# Shaping a nanobody against plastocyanin

The target is plastocyanin, a copper-containing electron carrier of photosynthesis, from the fern Dryopteris crassirhizoma. The binder is a 125-residue nanobody. Every structure and every judgment of binding here comes from computation, not experiment.

Target sequence: AKVEVGDEVGNFKFYPDSITVSAGEAVEFTLVGETGHNIVFDIPAGAPGTVASELKAASMDENDLLSEDEPSFKAKVSTPGTYTFYCTPHKSANMKGTLTVK

Starting design: QVQLQESGGGLVQAGGSLRLSCAASGHTSSIDSIGWFRQAPGKEREFVGAIGWSSGKTSYADSVKDRFTISRDNAKNTVYLEMNNLKPEDTAVYYCAAVAILGDRGRRLIFQLYWGQGTQVTVSS

Computed backbone of the complex, before any changes:
Amino acid sequence: AKVEVGDEVGNFKFYPDSITVSAGEAVEFTLVGETGHNIVFDIPAGAPGTVASELKAASMDENDLLSEDEPSFKAKVSTPGTYTFYCTPHKSANMKGTLTVK
Amino acid sequence: QVQLQESGGGLVQAGGSLRLSCAASGHTSSIDSIGWFRQAPGKEREFVGAIGWSSGKTSYADSVKDRFTISRDNAKNTVYLEMNNLKPEDTAVYYCAAVAILGDRGRRLIFQLYWGQGTQVTVSS
């Protein structure tokens, strides 16, 4: 699955912002436009440690941004469920999405 | 290492105009983008618009599109929010925020988010 992160006009959005994949199927996030963005998954309260570890591994470091030199990031989540992700600097602007793993 | 100071807030009648300023100081060459946000009493902070620091490209929330304009004065390290055709619903504390690039980690960029203190805008009917 592929997700564009941002756009050429500067909107803070994921395209699409709702994705459904099979367990372990890769989601490739690719930066579009000049504004820096990242991808970080929320860890649900009470999540099992194995799920929390998967979501951390599927996330960029909260302090990092994609760049023109390396504009793509691949995430994989194997545990079925519905998970939210966001862009750290633009979380207040509601730059977020949903990943459903079947 | 970046400081932001908003100014220009005040009381204005509905239909009127107001221009806010966000003055950046410190390591301003590190700024990637400046955003404007607002928070009305009892509400969550909401996005208003943003400008790319070097590119000048702007984006706006749908609720303010065509009424608000963001610009930058390159010489003064200042971003402006020009608000036209103001409505009582625009009443809020307005904040600016900067995404500043601190350096890199391999091929990734490292950033920090900085917030100003806010300026009150009150639109009377």

Residues are numbered sequentially along each chain, not by an antibody scheme. The starting design sits mostly on target loops. Its CDR3 follows the acidic stretch from target M60 to E70, where binder R105 pairs with target D61 and D64, and binder R108 with target E70. Binder L109 and F111 make backbone hydrogen bonds to target L65 and N63, respectively.

Nearby, binder F37, F47, A50 and V99 cover a patch formed by target F12, P89, S92 and A93. In CDR1 and CDR2, binder D32, K57 and S59 hydrogen-bond to the target backbone at G36, E8 and G10. Each mutant below is made from the best design so far and compared with it.

## 1. F111I

Replacing the binder's F111 with isoleucine is predicted to weaken binding. The phenylalanine lies against target E62 through L65, T88 and P89. The mutant cannot be placed reliably, so its contacts are unknown, but a smaller, branched side chain probably fills this site less well. F111 stays.

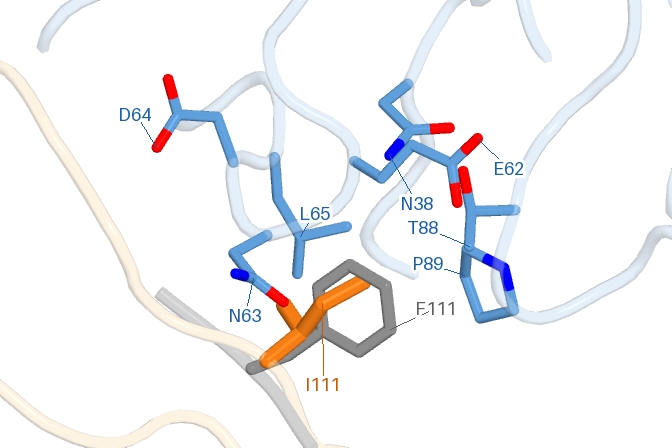
F111I beside target N63, L65, T88 and P89, with the old side chain gray, the new one orange and target residues blue. Throughout, dashed lines are the polar contacts of just the one model drawn; the text counts only contacts that most of the models share.

## 2. R108D

The R108D mutant ranks lower. Binder R108 rests against target M60, D64 and L66, forms a salt bridge with E70, and hydrogen-bonds to the backbone of E70 and S72. The mutant's position is uncertain, though a short, negative side chain seems poorly suited to these acidic neighbors. The arginine is kept.

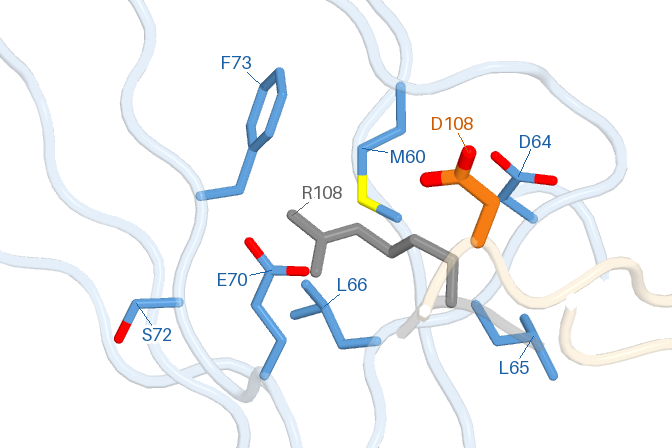
R108D, laid onto the earlier design's pose, near target M60, D64, L66 and E70.

## 3. G52L

With G52L in CDR2, the nanobody is predicted to bind much more tightly. Glycine makes no lasting contact, whereas leucine packs against target F12 and E34. Burying a hydrophobic side chain beside the aromatic ring likely outweighs the loss of binder D32's hydrogen bond to target G36. This becomes the best design so far.

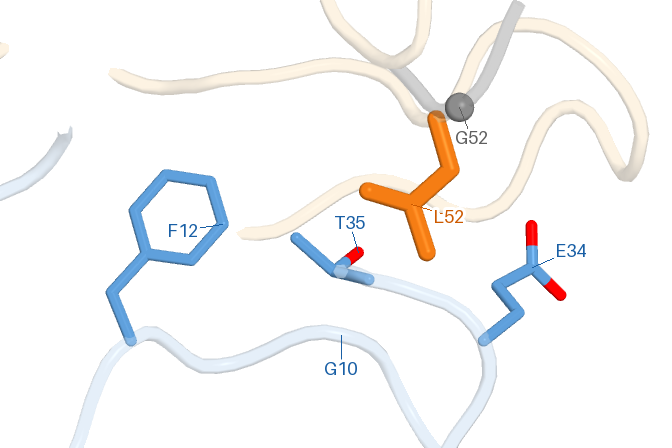
G52L next to target F12 and E34.

## 4. D104Y

D104Y is predicted to be harmless but no help. Binder D104 has no steady contact, and the tyrosine only grazes target S67 and D69. Meanwhile, binder S54 loses its hydrogen bond to target E34, and binder R108 loses its contacts with target L66 and the E70 backbone. The change is not adopted.

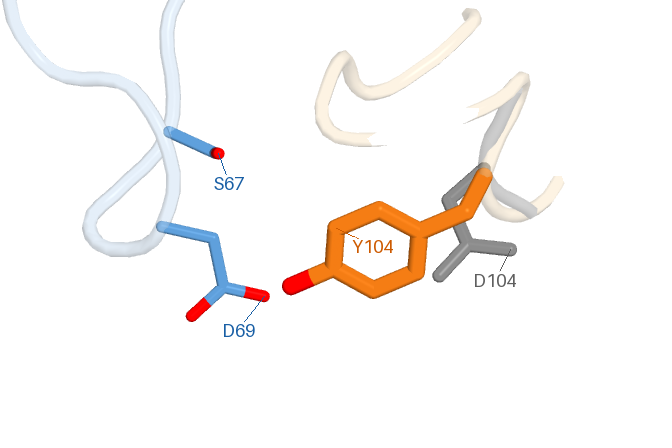
D104Y near target S67 and D69.

## 5. R105I

R105I is computed to be strongly unfavorable. Binder R105 forms salt bridges with target D61 and D64, while isoleucine finds no stable partner. Binder L52 gains contact with target T35, but the hydrogen bonds from binder S54 to target E34 and from binder R108 to the target E70 backbone disappear. Losing the charge pairing is the likeliest cause, and R105 remains.

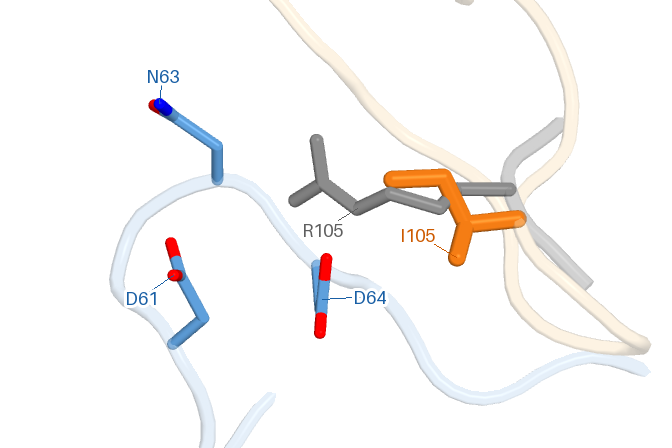
R105I facing target D61 and D64.

## 6. I110Y and F111Y

Together, I110Y and F111Y give what is expected to be a weaker binder. Binder Y110 packs against target N63, which isoleucine only brushes. Binder Y111 gains a hydrogen bond to the target E62 backbone and contact with D64, but gives up the phenylalanine's contact with T88 and its backbone bond to N63. Neither change can be blamed individually, and both are dropped.

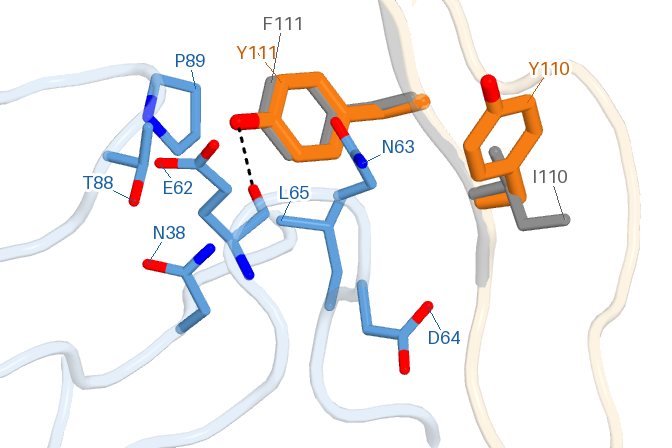
I110Y and F111Y among target E62, N63, D64, L65 and P89.

## 7. S54P

The S54P mutant ranks about level with the best design so far. Binder S54 hydrogen-bonds to target E34, and proline rests against that residue instead. This suggests that the hydrogen bond is replaceable, as exposed ones often are when water competes for them. The serine stays.

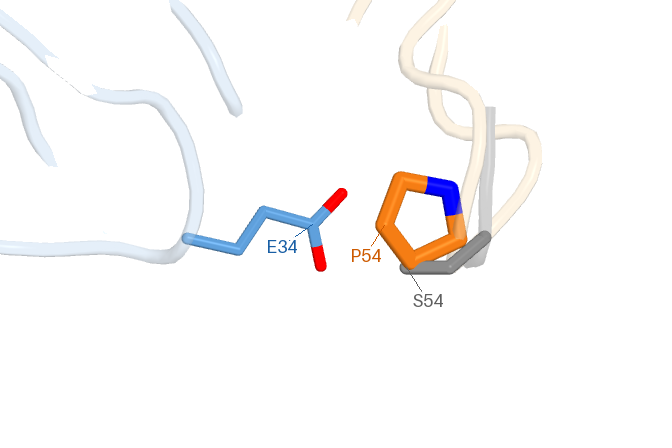
S54P beside target E34.

## 8. D32E and I110S

The combination of D32E and I110S is computed to be favorable. Binder D32 only skims target E34, T35 and G36, whereas the longer glutamate packs against T35 and hydrogen-bonds to the G36 backbone. At binder position 110, light contact with target N63 and D64 shrinks to N63 alone, and binder S54 loses its bond to target E34.

The glutamate's reach is a plausible explanation, but the changes are not tested separately. Both join L52 in the best design so far.

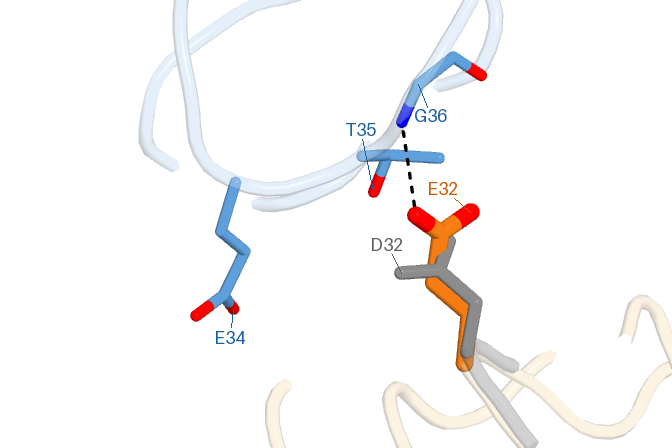
D32E alongside target E34, T35 and G36.

## 9. E32K and R107K

A mutant carrying E32K and R107K is predicted to bind far more weakly. Binder K32 packs against target T35 and G36, with its hydrogen bond moved from the G36 backbone to that of E34. Binder K107 keeps the arginine's contacts with target S67 and E70.

Elsewhere, binder L52, R108 and F111 gain contacts, while binder K57 and V99 part from target V9 and P89. These mixed shifts do not clearly explain so large a drop, and the pair is discarded.

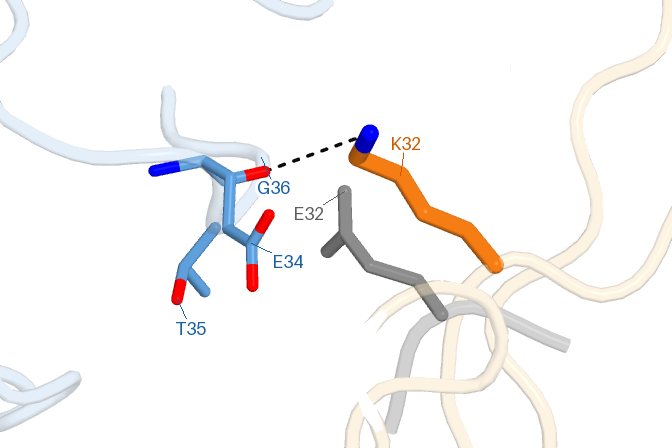
E32K alongside target E34, T35 and G36.

## 10. S110T

S110T is predicted to be harmful. Binder S110 lightly touches target N63, and threonine touches N63 and D64 just as lightly, so the contacts offer little explanation. Threonine, like the original isoleucine, branches close to the backbone, which might suit this loop less well. Serine is retained.

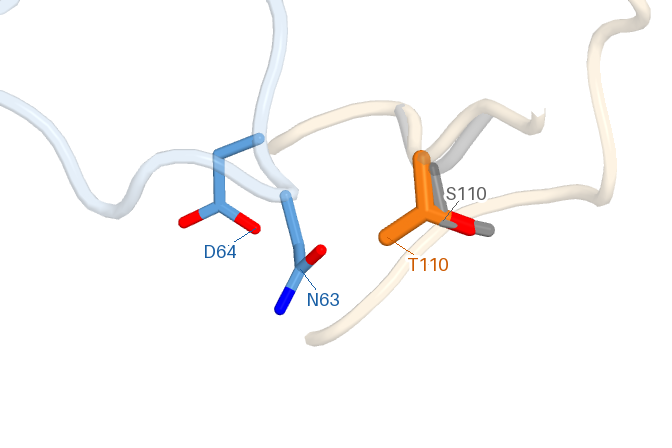
S110T near target N63 and D64.

## 11. L52F

Changing binder L52 to phenylalanine ranks much lower. Leucine fits against target F12 and E34, but the mutant has no dependable placement to compare with it. A larger, rigid ring may not fit the same space. L52 stays.

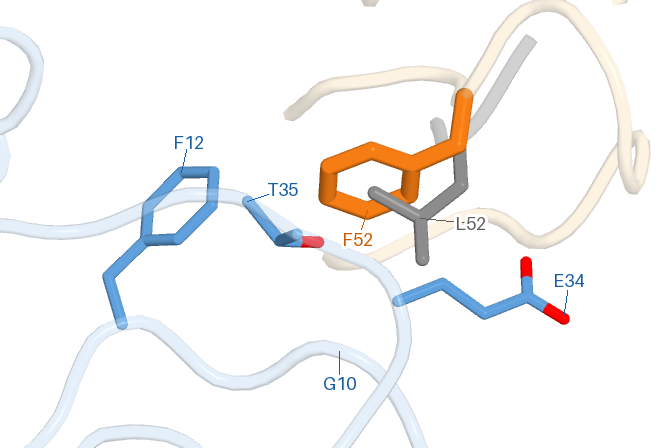
L52F near target G10, F12, E34 and T35.

## 12. S55D and R108S

With S55D and R108S, the design is expected to be a much weaker binder. Binder S55 hydrogen-bonds to target E34, and binder R108 spans target M60, D64, L66 and E70. How the mutant sits is unresolved. Aspartate could repel E34, while serine lacks the arginine's reach and charge, so either change could be responsible. Neither is kept.

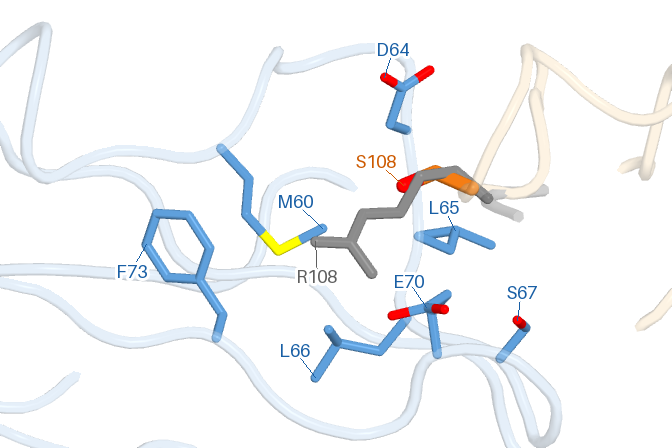
R108S near target M60, D64, L66 and E70.

## 13. D104Y

Made now on the design carrying E32 and S110, D104Y is predicted to be helpful. Binder D104 again has no steady contact, but this time the tyrosine packs against target S67 and D69 without costing contacts elsewhere. The contrast with mutant 4 suggests that a change's value depends on the surrounding sequence. Y104 enters the best design so far.

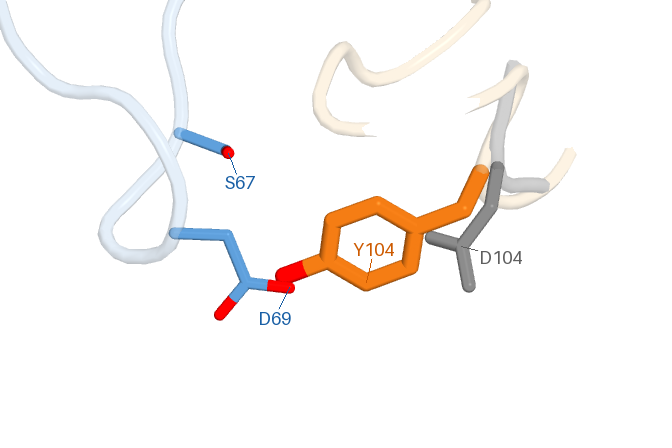
D104Y against target S67 and D69.

## 14. I101T

The I101T mutant is predicted to bind much more weakly. Binder I101 makes only glancing contact with target L65, and threonine makes no steady contact. Binder R108 also loses its packing against target L65, and binder L109 against target S67. The isoleucine may therefore support the shape of CDR3, and it is kept.

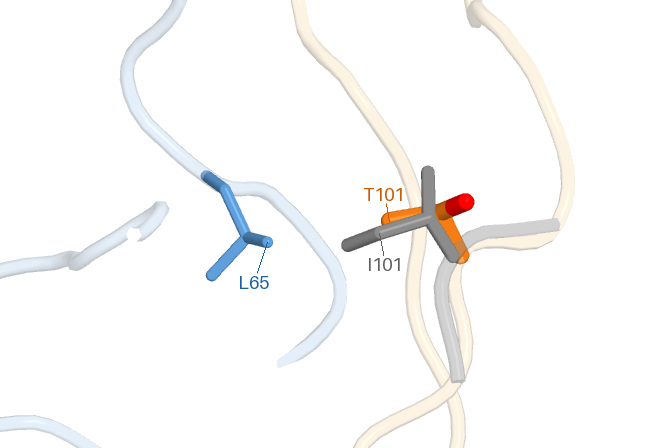
I101T near target L65.

## 15. L52F

Tried with Y104 present, L52F is again computed to be strongly unfavorable. The ring contacts target G10, F12 and T35 but loses leucine's packing against E34, while binder F111 gains contact with target D64. Touching more residues need not mean fitting better, and leucine's shape appears the better match. It remains in place.

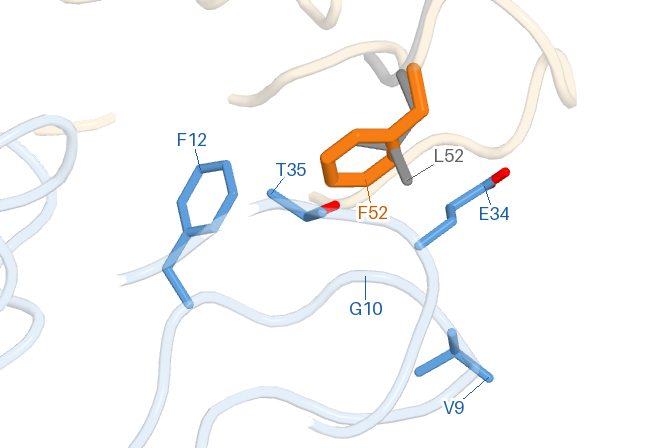
L52F among target G10, F12, E34 and T35.

## 16. E32S and L109R

Combining E32S with L109R ranks far lower. Binder S32 loses the glutamate's contacts with target T35 and G36. Binder R109 keeps the backbone bond to target L65 but no longer packs against S67.

Binder L52, Y104 and R108 also lose packing against target F12, S67 and L65, respectively. The loosening is widespread and cannot be assigned to one change. Both are set aside.

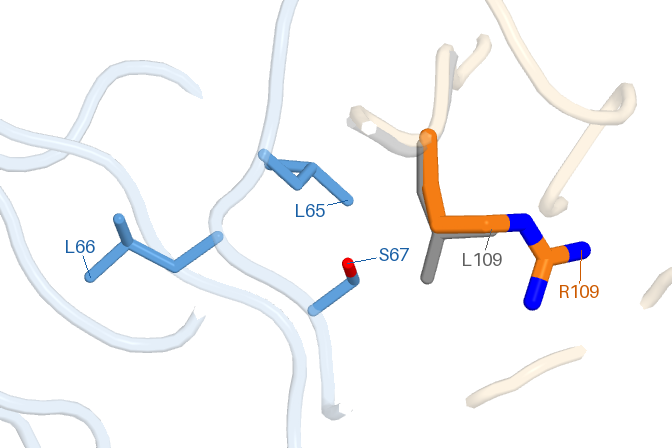
L109R beside target L65, L66 and S67.

## 17. L109G

On its own, L109G is predicted to be very harmful. The backbone bond to target L65 survives, but the leucine's contact with S67 goes. Binder Y104 comes away from target S67 and D69, and binder L52 from target F12. As with the arginine, the backbone bond seems insufficient without leucine's packing, so L109 stays.

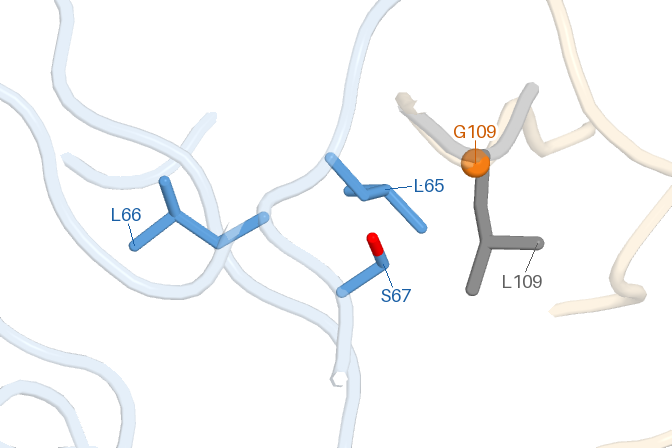
L109G beside target L65, L66 and S67.

## 18. L52R and S110R

The pair L52R and S110R is expected to make a far weaker binder. Binder R52 forms a salt bridge and a hydrogen bond with target E34 but loses leucine's contact with F12. Binder R110 packs against target N63 and pairs with D64, while binder K57 and R108 lose contact with target V9 and L65.

The new salt bridges apparently cannot repay the lost hydrophobic packing, although each change's share is unknown. Neither is carried forward.

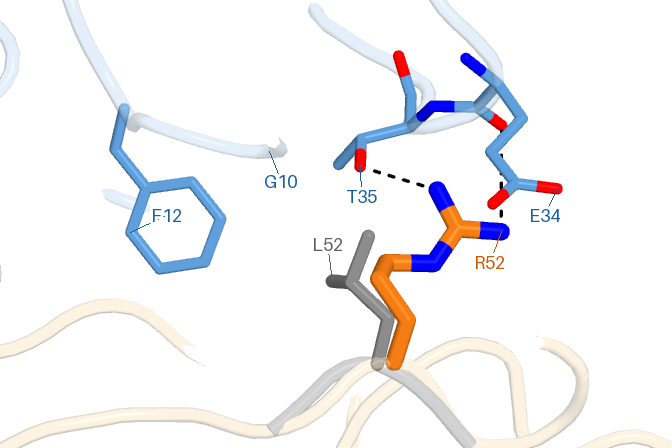
L52R near target F12 and E34.

## The best design and what the target favors

The best design overall is mutant 13, which carries D32E, G52L, D104Y and I110S. It is predicted to bind much more tightly than the starting design, and its interface is modelled with confidence.

Final design: QVQLQESGGGLVQAGGSLRLSCAASGHTSSIESIGWFRQAPGKEREFVGAILWSSGKTSYADSVKDRFTISRDNAKNTVYLEMNNLKPEDTAVYYCAAVAILGYRGRRLSFQLYWGQGTQVTVSS

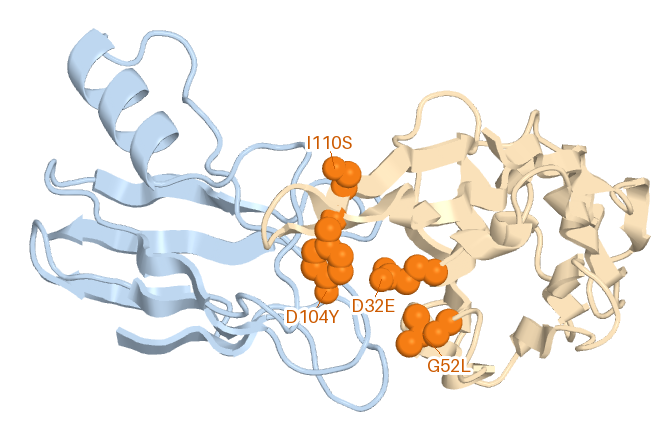
The whole final complex, with the target pale blue, the binder pale orange and side chains that differ from the start as orange spheres.

Along the target's acidic loop, the predictions favor arginines at binder positions 105 and 108, pairing with target D64 and E70. They also favor close packing there, with binder L109 against target S67 and binder F111 against target L65, T88 and P89. Binder I101 appears to support this arrangement, and binder Y104 helps once E32 and S110 are present.

At target F12, the predictions favor leucine at binder position 52, alongside binder F47 and A50. Binder E32, which reaches target T35 and G36, is favored together with a small serine at 110. Binder position 54 tolerates either serine or proline.

The predictions argue against removing the arginines at 105 and 108, shrinking the hydrophobic side chains at 101, 109 and 111, or placing phenylalanine at 52. Even on this acidic target, they suggest that new positive charge is a poor trade when hydrophobic packing is lost.